Researcher: The target is an Enterococcus HicB-like antitoxin domain-containing protein.

Target sequence: MNSKEFVFAMRISRLAENDYFIDYPFDGMTISGSAETLTEAVELAKSSLEFTLFDIYEAKESFPEMDEGALSELEKKKEANQYITLVATNLTAILKRFSEEPVKRMVSIKKYQDFYLNNNNISISKYVQEKIDQDIQKV

Starting minibinder: GKPGGIHVYVFLPEQGKEPLKLKKEVNKKLTKEDYEEIMEITKSKTKEEAEKKFEELIKKIEQ

Modeller: All structures and binding effects here are computed, with nothing measured.

Researcher: What do the binder mutations K21→R, M39→Q and T42→V do?

Modeller: They are predicted to weaken binding. On the binder's helix, M39 rests against target L15 and F21, and T42 hydrogen-bonds to target S34. The mutant has no reliable pose, but glutamine's polarity and valine's missing hydroxyl may both hurt.

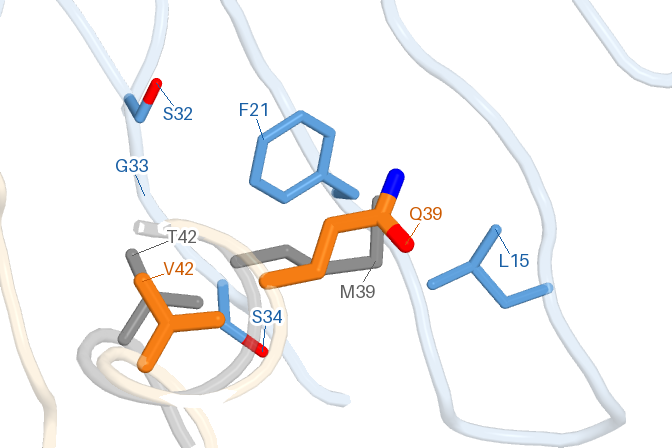
T42→V and M39→Q near target L15, F21 and S34, with old side chains gray, new ones orange and target residues blue. Here and below, any dashes link polar atoms that lie close in one sampled model; a bond that most other predictions lack is treated as absent in the text.

Researcher: And V8→S with E18→K?

Modeller: That mutant is inferior by the score and cannot be placed confidently. Binder V8 only grazes target S32, as E18 does target F51, so the contacts don't explain it.

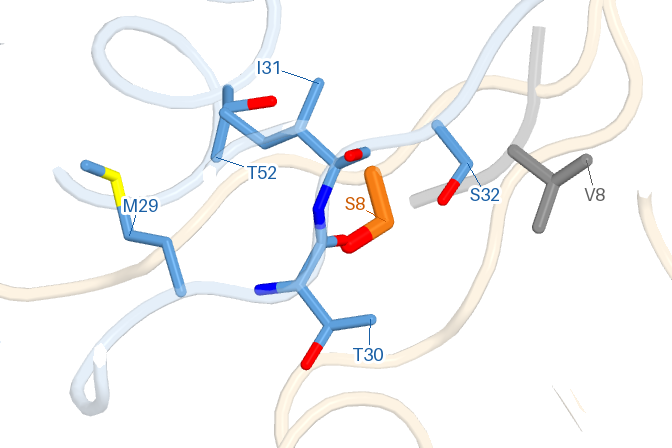
V8→S overlaid on the earlier pose, near target T30 and S32.

Researcher: What about H7→I and Y9→Q, in the first strand?

Modeller: Binding is predicted to weaken greatly. Binder H7 hydrogen-bonds to target D55, while Y9 lies against target I31, L44, S48 and F51. No dependable pose emerges, perhaps because both rings are gone.

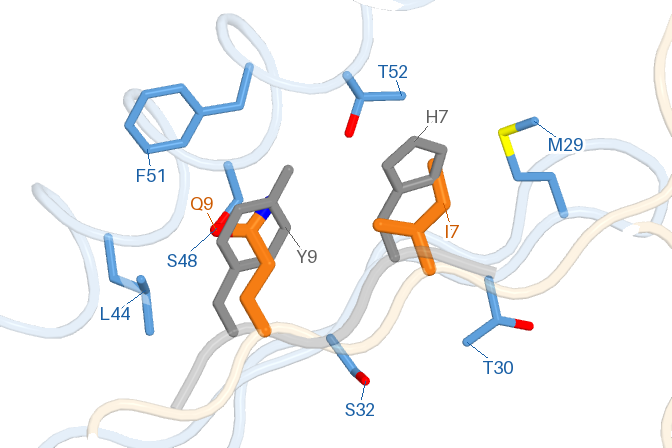
Y9→Q and H7→I near target L44, F51 and T52.

Researcher: Y9→L, E25→N and T42→L?

Modeller: Far inferior by the score, with an uncertain pose. Removing a negative charge near target E61 looks helpful, but losing the tyrosine ring and the threonine hydroxyl may outweigh it.

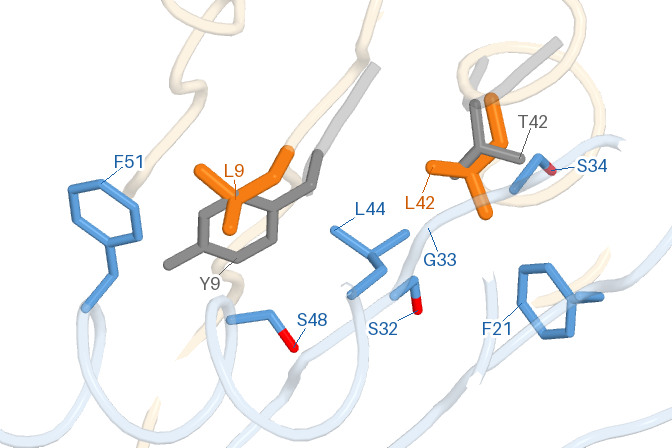
Y9→L and T42→L on the earlier pose, near target S34, L44 and F51.

Researcher: How do V8→E, Y9→T and K21→W fare?

Modeller: They are predicted to weaken binding sharply. Tryptophan might suit target F51, which binder K21 touches, but threonine probably cannot fill Y9's space. No trustworthy pose settles this.

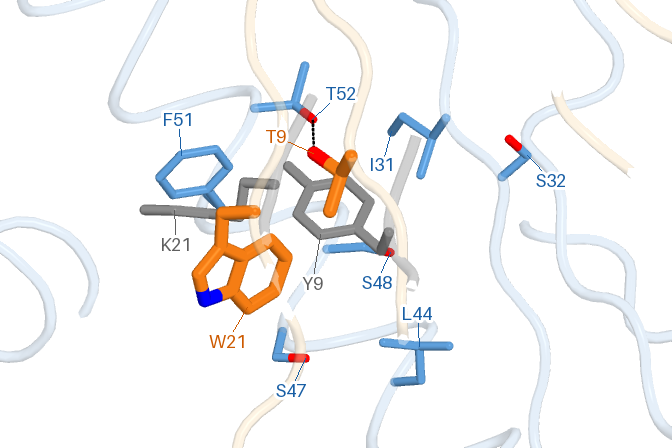
Y9→T and K21→W near target I31, S48 and F51.

Researcher: V8→Q with M39→V?

Modeller: By the score, it is inferior. Its placement is unclear, though valine may be too short to reach target L15 and F21 as methionine does.

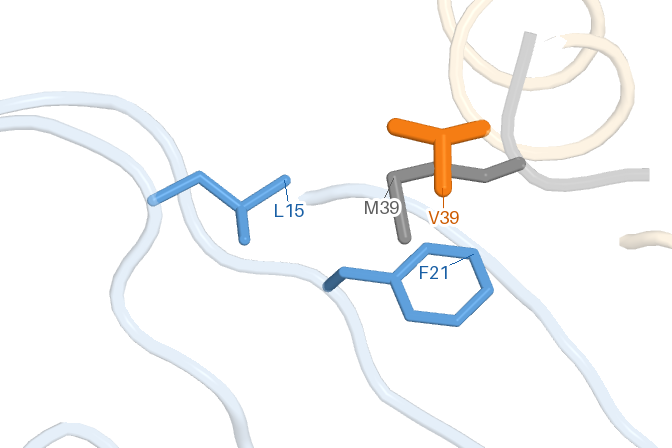
M39→V beside target L15 and F21.

Researcher: And M39→I with T42→H?

Modeller: The pair is predicted to weaken binding and gives no convincing pose. Binder T42 sits against the target strand from S32 to S34, where histidine may be too bulky. Branched isoleucine may also fit less well than flexible methionine.

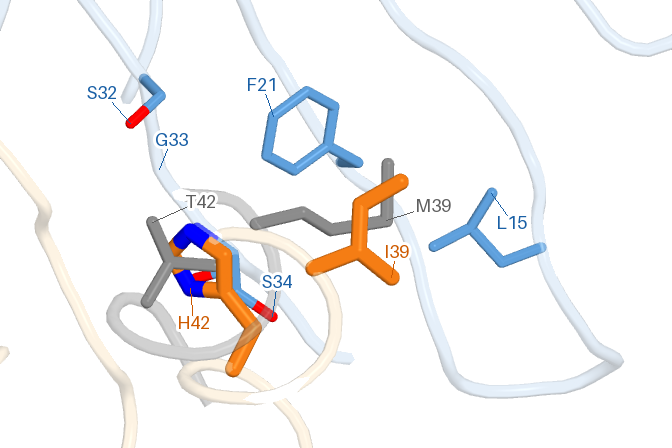
T42→H and M39→I near target L15, F21 and G33.

Researcher: What happens with P13→A, K21→M and E40→K?

Modeller: This mutant is far superior by the score and becomes the running best. In the binder's second strand, M21 touches target F51 and D55, where lysine touched only F51. An uncharged, hydrophobic side chain plausibly suits that ring. A13 newly brushes target S34 and L44, while position 40 still makes no lasting contact.

The pose also shifts: binder Y9 gains a backbone hydrogen bond to target T30, H7 loses its bond to target S32, and F11 now pairs with S32. No single mutation can take the credit.

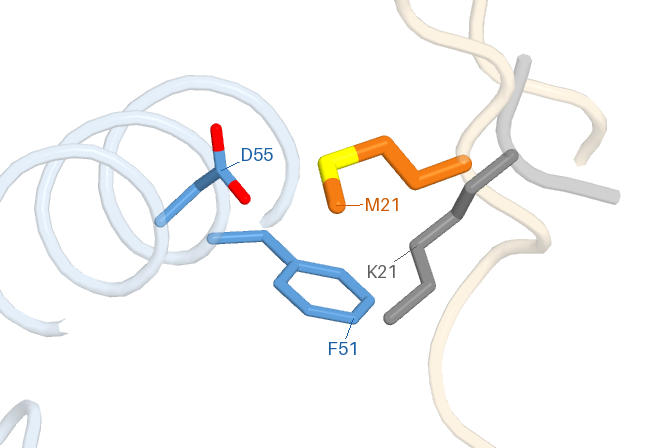
K21→M beside target F51 and D55.

Researcher: On that background, F11→L and M21→A?

Modeller: Predicted binding weakens greatly. Binder F11 lies against target I31, S48 and F51, whereas leucine meets A35 and L44 in a shifted pose. A21 keeps target F51 but loses D55. The smaller side chains probably cover this helix less well.

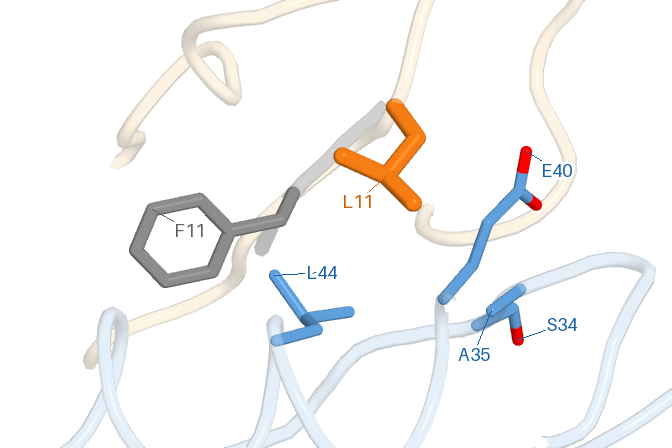
F11→L near target A35 and L44, with the old binder overlaid on the new pose.

Researcher: F11→K, P19→I and T42→L?

Modeller: The result is far inferior by the score, without a reliable pose. Lysine would bring charge into F11's largely hydrophobic site. The loop contact of P19 with target L44 and S47 may suffer too, and T42's hydroxyl is lost.

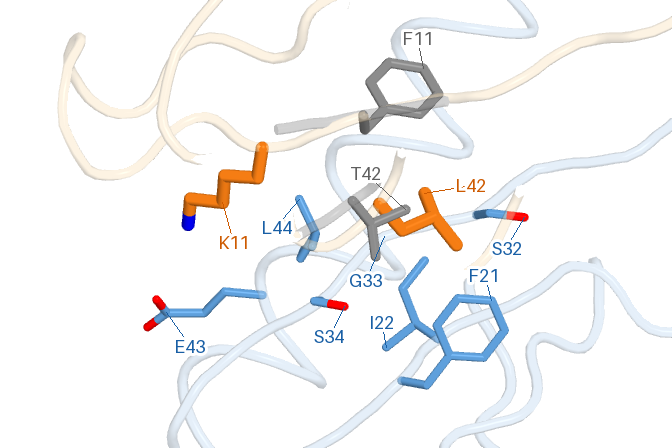
F11→K and T42→L on the earlier pose, near target S32, S34 and L44.

Researcher: How about M21→D and Y35→W?

Modeller: They are predicted to weaken binding severely. The pose is unresolved, but aspartate could repel target D55 and cover F51 poorly. Binder Y35 has no consistent contact here, so its role is unclear.

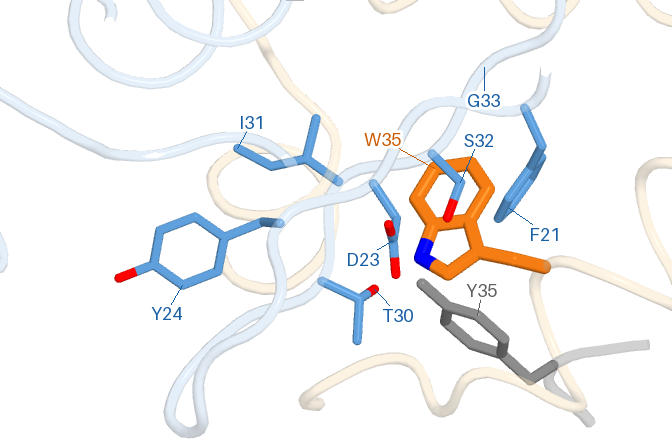
Y35→W on the earlier pose, near target F21, D23 and T30.

Researcher: T42→I with K43→R?

Modeller: By the score, far inferior, and the mutant cannot be positioned confidently. Isoleucine lacks a hydroxyl to offer target S34. Arginine keeps the charge that binder K43 pairs with target D19, though perhaps not the geometry.

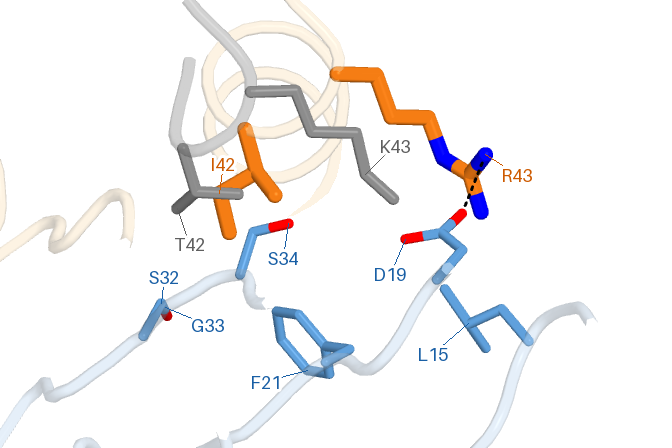
T42→I and K43→R near target D19 and S34.

Researcher: What of Y9→E, P19→A and T42→V?

Modeller: Binding is expected to weaken greatly. In the running best, Y9 touches target I31 and T52 and hydrogen-bonds to D55. Glutamate could repel that aspartate, although three mutations and an uncertain pose leave the cause open.

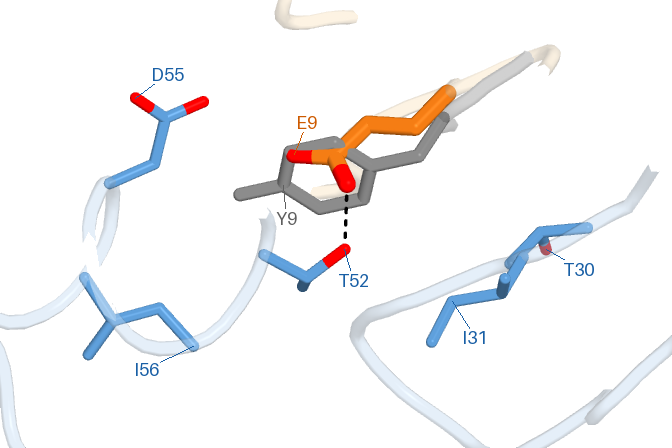
Y9→E near target I31, T52 and D55.

Researcher: V8→L, F11→K and M21→R?

Modeller: This combination is far inferior by the score. R21 keeps contact with target F51 and forms a salt bridge with D55, while position 8 stays peripheral. But the pose shifts, and K11 merely skims target S34 and E40. Losing F11's packing probably outweighs the new bridge.

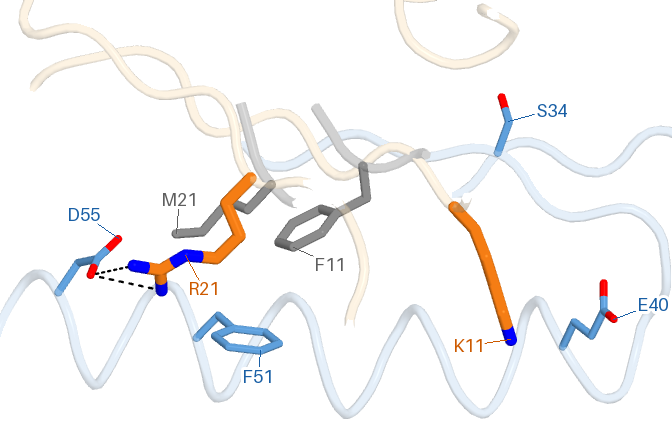
F11→K and M21→R near target S34, E40, F51 and D55, with the old binder overlaid on the new pose.

Researcher: And H7→P with I38→L?

Modeller: They are predicted to strengthen binding, and both join the running best. P7 gives up histidine's hydrogen bond to target E61 but nestles against M29, a reasonable hydrophobic match. Its backbone bond to target T30 survives, since proline's carbonyl can still accept one. L38 lightly touches target F21 and T30 as well as S32. Elsewhere, binder K2 and K29 gain salt bridges with target E61 and D27. Either mutation could be responsible.

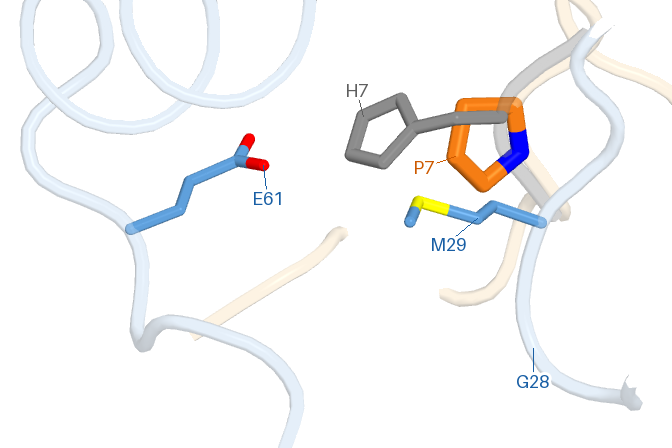
H7→P near target G28, M29 and E61.

Researcher: From there, P19→D and L30→R, both in loops?

Modeller: The mutant is far inferior by the score. R30 hydrogen-bonds to target T30, which leucine only grazed, but D19 loses proline's contacts with target L44 and S47. Neighbouring binder E18 also stops packing against target R97 and F98, suggesting that proline holds this loop in place.

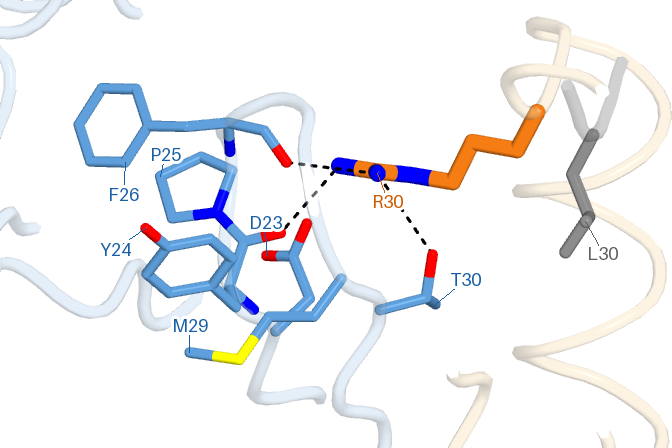
L30→R near target D23 and T30.

Researcher: F11→Y, E18→K and L38→M?

Modeller: These are predicted to weaken binding markedly, leaving no dependable pose. Lysine reverses the charge that binder E18 pairs with target R97, and tyrosine's hydroxyl may fit badly near target I31 and F51.

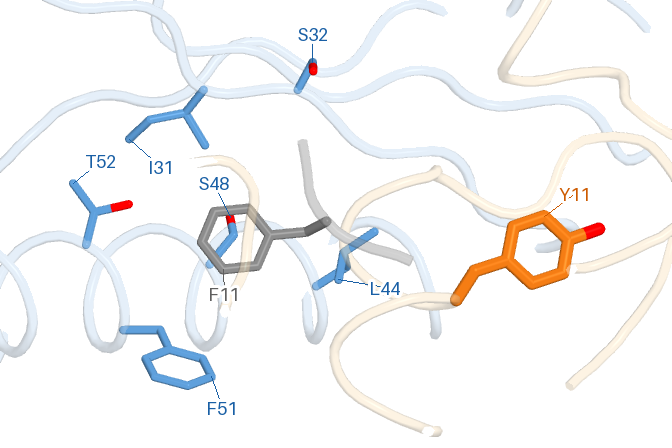
F11→Y on the earlier pose, near target I31, S48 and F51.

Researcher: Y9→F with E18→Q?

Modeller: Far inferior by the score, with placement uncertain. Both roughly preserve shape, but they remove Y9's hydroxyl near target D55 and E18's charge near target R97. At least one of these polar features probably matters.

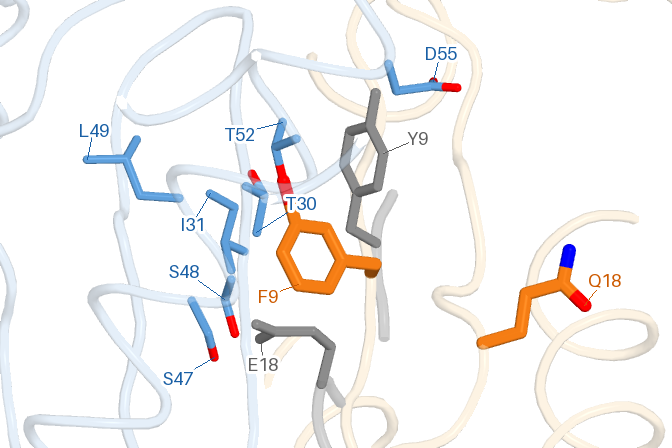
Y9→F and E18→Q, with target I31, T52 and D55.

Researcher: Which design is best overall?

Modeller: The one carrying P13→A, K21→M, E40→K, H7→P and I38→L. It is far superior to the start by the score, and its interface is confidently predicted.

Its sequence: GKPGGIPVYVFLAEQGKEPLMLKKEVNKKLTKEDYEELMKITKSKTKEEAEKKFEELIKKIEQ

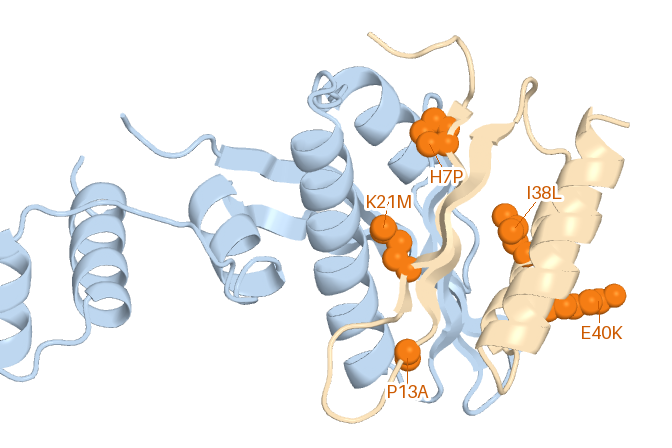
The whole final complex, with the target pale blue, the binder pale orange and mutated side chains as orange spheres.

Researcher: So what does this target want from a binder?

Modeller: The predictions favor a strand whose positions 7, 9 and 11 pair with the target backbone at T30 and S32. Proline at 7 meets target M29, tyrosine at 9 reaches I31 and D55, and phenylalanine at 11 covers I31 and F51. Nearby, they favor methionine at 21 against target F51, proline at 19 against L44, and glutamate at 18 beside R97.

On the binder's helix, they favor methionine at 39 for target L15 and F21, and small, hydroxyl-bearing threonine at 42 for S34. Binder lysines 2, 23, 29 and 43 complement target E61, D55, D27 and D19.

They disfavor losing the rings at 9 or 11, acids at 19 or 21, and bulky or purely hydrophobic residues at 42. Every mutant combines several mutations, so each of these preferences remains an inference.